User: The target is dTDP-4-dehydrorhamnose 3,5-epimerase.

Target sequence: MIDGVKVKKLVKHCDDRGFFSELVRDDETHLLSRFGQASWSMSYPGVIKAFHYHEKQNDLWFFPSGNAQVVLHDLRQNSSSYRETDVYYMGEENPIMLLIPNRVAHGYRVLGEKPAVIIYFTTESYDKENPDEKRLAWDDENISFDWQTKFK

Starting minibinder: QSLEEIAEEFKEYLEDRGIPKKDAEVAGEVLIELLSEGVSSKNPWLNAVARFKEEASKKAGFSPEELERYAILFATFIFNKFPYVDEGPV

Predicted starting complex, target first:
């Protein structure tokens, strides 16, 4: 398991009007040590958005709609989990917050037949002049992740 | 794999999900047209869902709900068959 990755299982408080759920609180500094930016996007089923990593920024991810296969790969040479790959299935079927440390490569594929929406809470604001965003190919040979769903 | 073979797979995919054969035929025609236009382009799937909705509307009187569902099924089929990498962050 990748060192420093954290999972918060969300609780939905349901009634005849719908539900309420807290995402993250200001005193949960182990999940979000500081607020830089919150952003959101939608992706159609089957879309892959991978791989990204940051030199300084931490990410806290939430999928309010749809479901995603989230893949993490540890690029930190001094980490005890260096080169480990972890997979998380999250979204409507498993509502969690996922903390992704800097220099952990991350990406996702939208599962099922419903678009996925993601909300990103990041510890840094996006800097257009000097963005803290690095990339590896979705099919990077060192990560060697097989995004295909195995058929039996 | 020929465009006709891909379209036949798509029509079967739609029918397996309960889409009427008549509507699946229209959707298959649209898929052929879109693939014919974009086969050699740098990113043939750019705006693919919007294009599907536009072209399908020209061929049939789908309700807004039908059109949206068929467009999502189109996206599901295409993006799972041909991996599409979204290169743009938020």
């Amino acid at each position: 398991m990748i060192d420093g990755v954290k999972v918060k299982k969300l609780v939905k408080h349901c009634d005849d009007r719908g539900f309420f759920s807290e995402l993250v609180r200001d005193d949960e500094t182990h999940l979000l040590s500081r607020f830089g930016q919150a952003s959101w996007s939608m992706s159609y089923p089957g879309v892959i958005k991978a791989f990204h990593y940051h030199e300084k920024q931490n990410d806290l991810w939430f999928f309010p709609s749809g479901n995603a296969q989230v893949v993490l790969h540890d690029l930190r040479q001094n980490s005890s989990s260096y080169r480990e790959t972890d997979v998380y299935y999250m979204g409507e079927e498993n509502p969690i917050m996922l903390l992704i440390p800097n220099r952990v490569a991350h990406g996702y594929r939208v599962l099922g037949e419903k678009p996925a929406v993601i909300i990103y809470f990041t510890t840094e604001s996006y800097d257009k002049e000097n963005p803290d965003e690095k990339r590896l190919a979705w099919d990077d040979e060192n990560i060697s992740f097989d995004w295909q769903t195995k058929f039996k | 794999q020929s465009l006709e073979e891909i379209a036949e797979e798509f029509k079967e995919y739609l029918e397996d999900r309960g889409i009427p054969k008549k509507d699946a035929e229209v959707a298959g025609e649209v898929l052929i047209e879109l693939l014919s236009e974009g086969v050699s382009s740098k990113n043939p799937w750019l705006n693919a869902v919007a294009r599907f909705k536009e072209e399908a509307s020209k061929k049939a009187g789908f309700s807004p709900e039908e059109l949206e569902r068929y467009a999502i099924l189109f996206a599901t089929f295409i993006f799972n068959k041909f991996p599409y990498v979204d290169e743009g962050p938020v």

All structures and mutation effects are inferred from computer predictions, not measured.

Binder I72, in helix 4, rests against target P45 and P115, while binder N80 hydrogen-bonds to target R109. Quick check on I72T with N80D: gain, loss, or wash?

Reply: A predicted loss, with no reliable pose. Threonine may cover the prolines poorly, or aspartate may repel target E113.

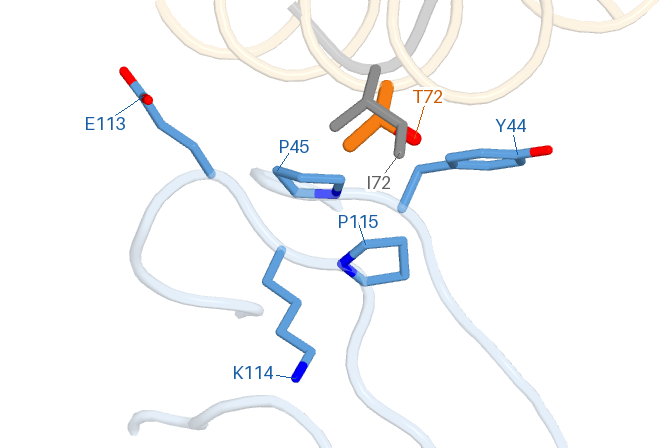
I72T near target P45 and P115, with the old side chain gray, the new one orange and target residues blue. Here and below, any dashes link polar atoms that lie close in one sampled model; a bond that most other predictions lack is treated as absent in the text.

User: Binder R17, in helix 1, forms a salt bridge with target E113. Is R17Y, plus I72F at the proline contact, deleterious?

Reply: Yes, predicted binding falls sharply. The binder's placement is uncertain, but losing the charge pair or crowding the prolines could be responsible.

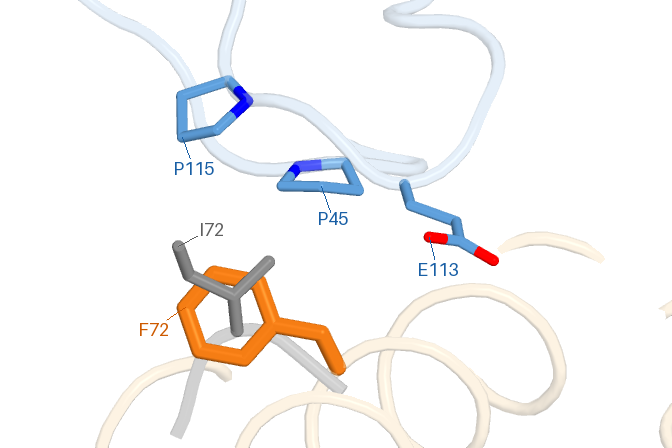
I72F beside target P45, E113 and P115.

User: Binder P83, in the tail loop, lies against target W138. True or false: P83Y costs binding.

Reply: True, the predicted loss is large. No dependable pose emerges; proline's rigid ring may be needed to steer the tail past the tryptophan.

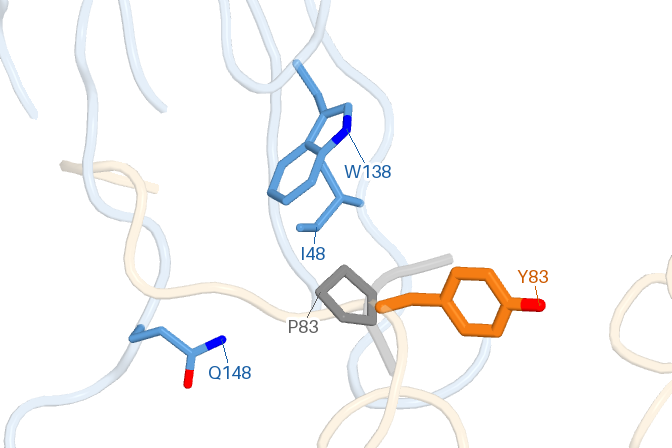
P83Y overlaid on the baseline pose, near target I48, W138 and Q148.

User: Binder V39, in a loop, and K53, in helix 3, make no consistent target contact. Is V39A with K53I bad news?

Reply: Yes, very bad news for predicted binding. The complex is uncertain, and the original contacts do not explain the drop.

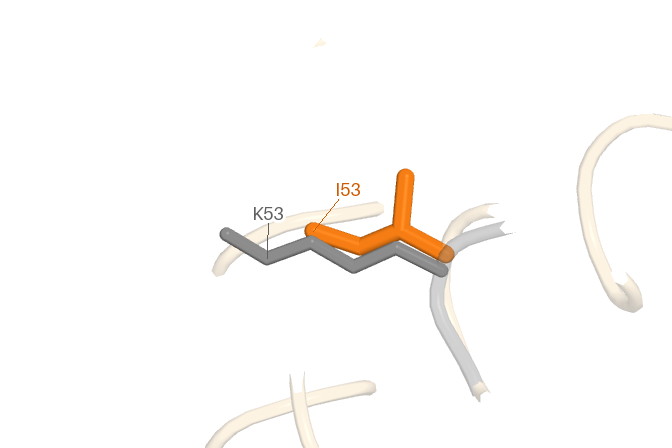
K53I overlaid on the baseline pose, with no target residue close enough to draw.

User: R17G alone replaces the binder's salt-bridge partner for target E113. Gain, loss, or wash?

Reply: A predicted loss. Glycine makes no lasting target contact, though binder G88 gains a backbone hydrogen bond to target H52. The missing arginine contacts probably matter, and glycine may also loosen the helix.

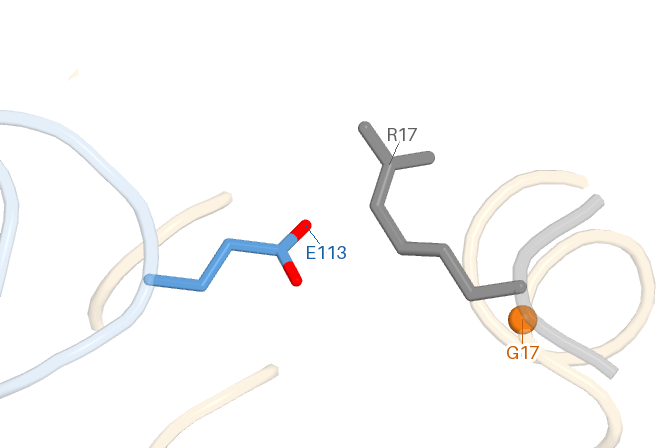
R17G beside target E113.

User: Binder I72 covers the target prolines, and its neighbor L73 grazes target E113. Is I72N with L73Q deleterious?

Reply: Yes, severely so in the prediction, which leaves the pose unsettled. Making both side chains polar plausibly weakens hydrophobic packing around helix 4.

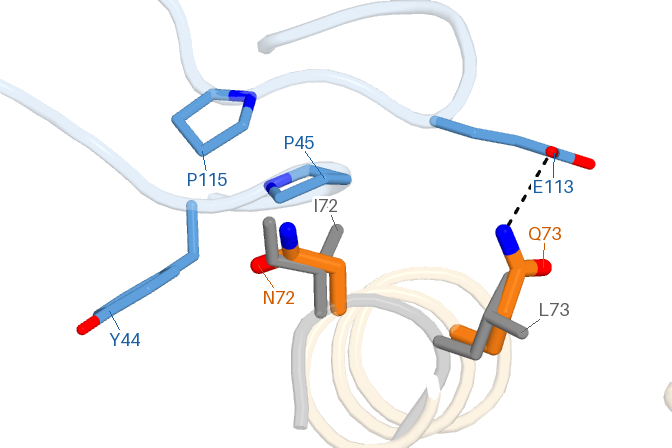
I72N and L73Q near target Y44, P45, E113 and P115.

User: Binder F79, also in helix 4, lies across target Y44, G46 and V47. True or false: F79Q, with I72Q at the prolines, costs binding.

Reply: True, predicted binding weakens. The new contacts are uncertain, but polar glutamines seem poor substitutes on this largely nonpolar surface.

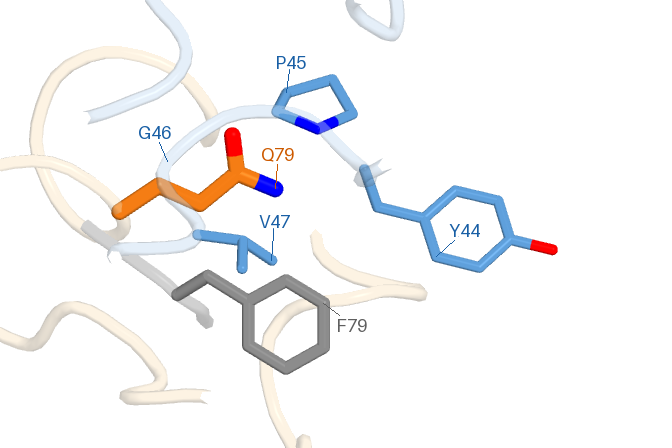
F79Q near target Y44, G46 and V47.

User: Binder V90, at the tail's tip, touches target Y120. Is V90A bad news alongside F79E, at the contact with target Y44, G46 and V47?

Reply: Yes, the design is predicted to be far worse, with no trustworthy pose. Burying a charge could be costly, as could shrinking the tip.

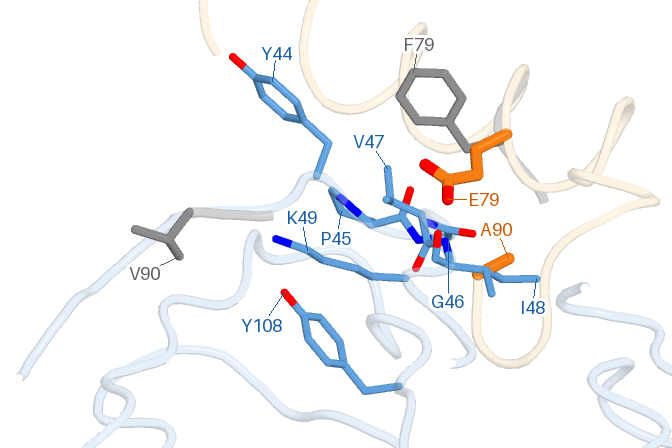
V90A and F79E overlaid on the baseline pose, near target Y44, V47 and K49.

User: Binder D86 pairs its backbone with target I48 and touches target K49; binder P89 brushes target K49, E133 and R135. D86V with P89R: gain, loss, or wash?

Reply: A predicted loss. The pose is unclear, but removing an acid and adding arginine may suit the positively charged target K49 and R135 poorly.

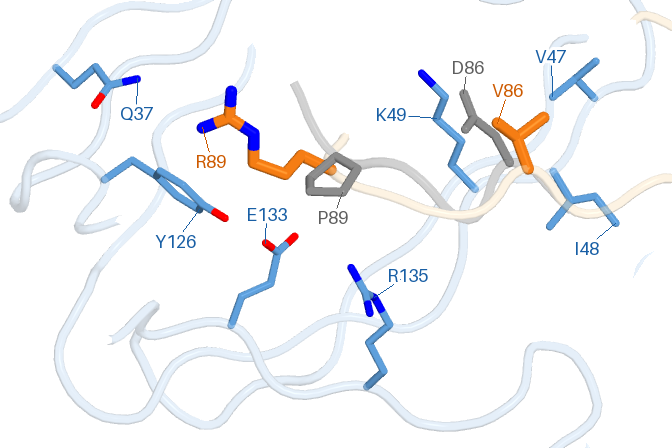
D86V and P89R near target I48, K49, E133 and R135.

User: Is F79Y deleterious, where the binder's ring meets target Y44, G46 and V47?

Reply: No, it is predicted to be roughly neutral, and the starting design remains the baseline. Tyrosine keeps those contacts, binder I72 reaches target Y44, and binder G88's backbone hydrogen-bonds to target H52. Either aromatic ring apparently serves here.

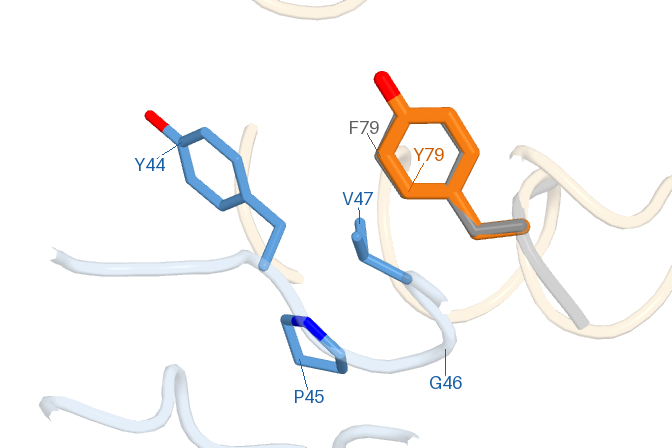
F79Y against target Y44, G46 and V47.

User: Binder N80 hydrogen-bonds to target R109, and binder V85 leans on target W138. True or false: N80K with V85L costs binding.

Reply: True, predicted binding drops steeply, with no convincing pose. Lysine may repel target R109, or leucine may fit the tail's site badly.

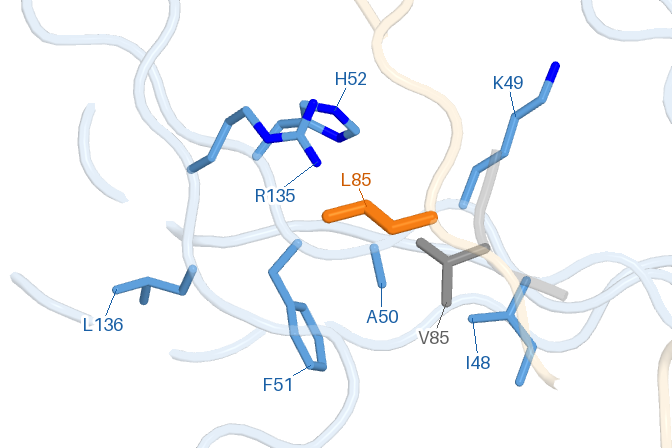
V85L near target I48, K49 and R135.

User: Binder L3, in helix 1, has no regular target contact, while binder V90 touches target Y120. Is L3P with V90I bad news?

Reply: No, it is good news for predicted binding, and this design becomes the baseline. Binder I90 nestles against target K49, H52 and W61, with a backbone hydrogen bond to target E133. Target Y44 gains contact with binder I72 and loses it with binder F79. Binder P3 stays off the interface, so the larger tip is the likelier cause, though neither mutation is tested alone.

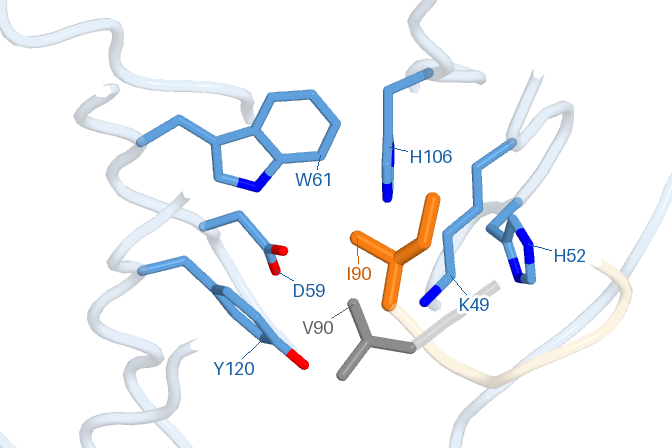
V90I near target K49, H52, W61 and Y120, with the old binder overlaid on the new pose.

User: Binder Y13, in helix 1, hydrogen-bonds to target E113. Y13F: gain, loss, or wash?

Reply: A predicted gain, carried into the baseline. Binder F13 only skims target E113, so the hydrogen bond seems dispensable. The contacts do not explain the improvement itself.

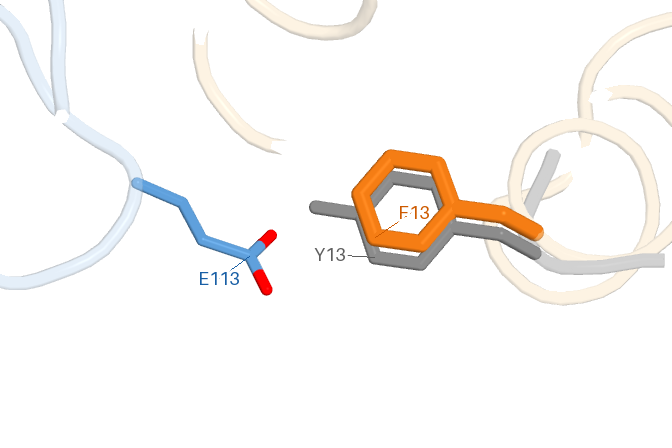
Y13F beside target E113.

User: Binder F13 skims target E113, and binder D86 contacts target I48 and K49. Is F13L with D86N deleterious?

Reply: Yes, the predicted harm is large. Binder N86 keeps those contacts, but L13 disengages. The binder also loses hydrogen bonds from E68 to target Y44 and from I90 to target E133, plus T76's contact with target P45. Losing the ring may shift the helices, while losing the charge may weaken attraction to target K49.

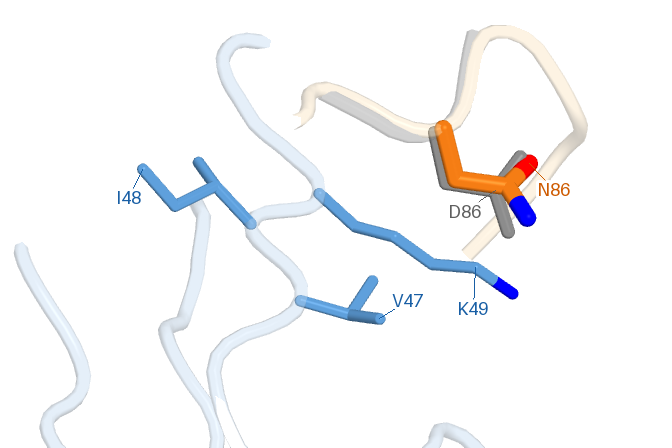
D86N beside target V47, I48 and K49.

User: Binder A48, in helix 3, lacks a stable target contact; binder T76, in helix 4, sits against target P45 and E113. True or false: A48P with T76A costs binding.

Reply: False, predicted binding improves, and both join the baseline. Binder A76 keeps those contacts, and P48 stays off the interface. Binder F13 settles against target E113 and binder E87 gains a salt bridge with target R135, although binder N80 loses its bond to target R109. Alanine may allow a closer fit, but the proline could also contribute.

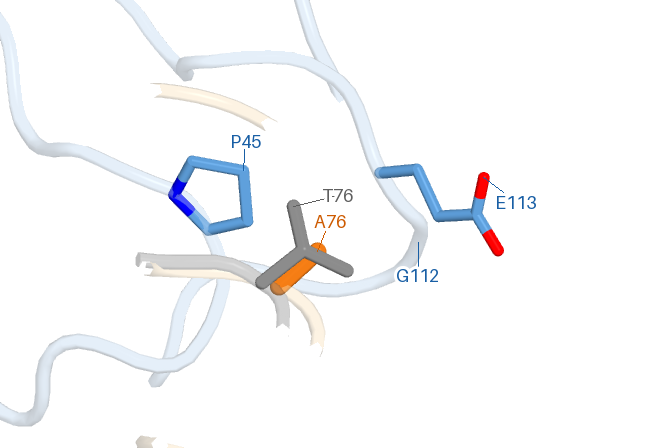
T76A near target P45, G112 and E113.

User: Binder F79 now touches target G46 and V47, and binder V85 touches target I48 and W138. Is F79Y with V85I bad news?

Reply: Yes, predicted binding declines, so neither is kept. Both positions retain their partners, leaving the loss unexplained. F79Y's earlier neutrality casts suspicion on V85I, though that comparison uses a different baseline.

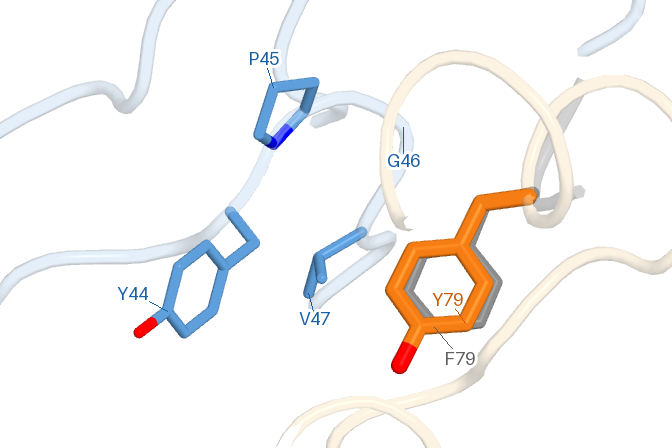
F79Y near target Y44, P45, G46 and V47.

User: Which design is best overall?

Reply: The one carrying L3P, Y13F, A48P, T76A and V90I. It is predicted to bind far better than the start, with a confidently modelled interface.

Final sequence: QSPEEIAEEFKEFLEDRGIPKKDAEVAGEVLIELLSEGVSSKNPWLNPVARFKEEASKKAGFSPEELERYAILFAAFIFNKFPYVDEGPI

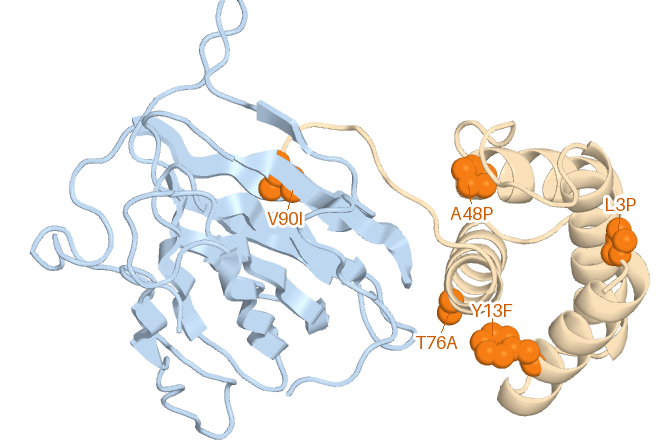
The final complex, with the target pale blue, the binder pale orange and side chains that differ from the start as orange spheres.

User: What does this target want from a binder?

Reply: The predictions favor nonpolar cover for target Y44 through V47 and P115, supplied by binder V49, I72, A75, a small A76 and an aromatic F79. Binder K53 and E68 add hydrogen bonds to target Y44. Beside target E113, they favor the binder's positive R17 and phenylalanine over tyrosine at 13.

In the binder's tail, they favor P83 and V85 against target W138, backbone pairing of Y84 and D86 with target I48, and acids at 86 and 87 facing target K49 and R135. A hydrophobic I90 anchors the tip by target H52 and W61.

The predictions argue against glycine at binder position 17 and tyrosine at 83. Less certainly, because the mutations come in pairs, they discourage polar or bulky replacements at 72, glutamine or glutamate at 79, charges at 80, larger side chains at 85 and removal of the acid at 86.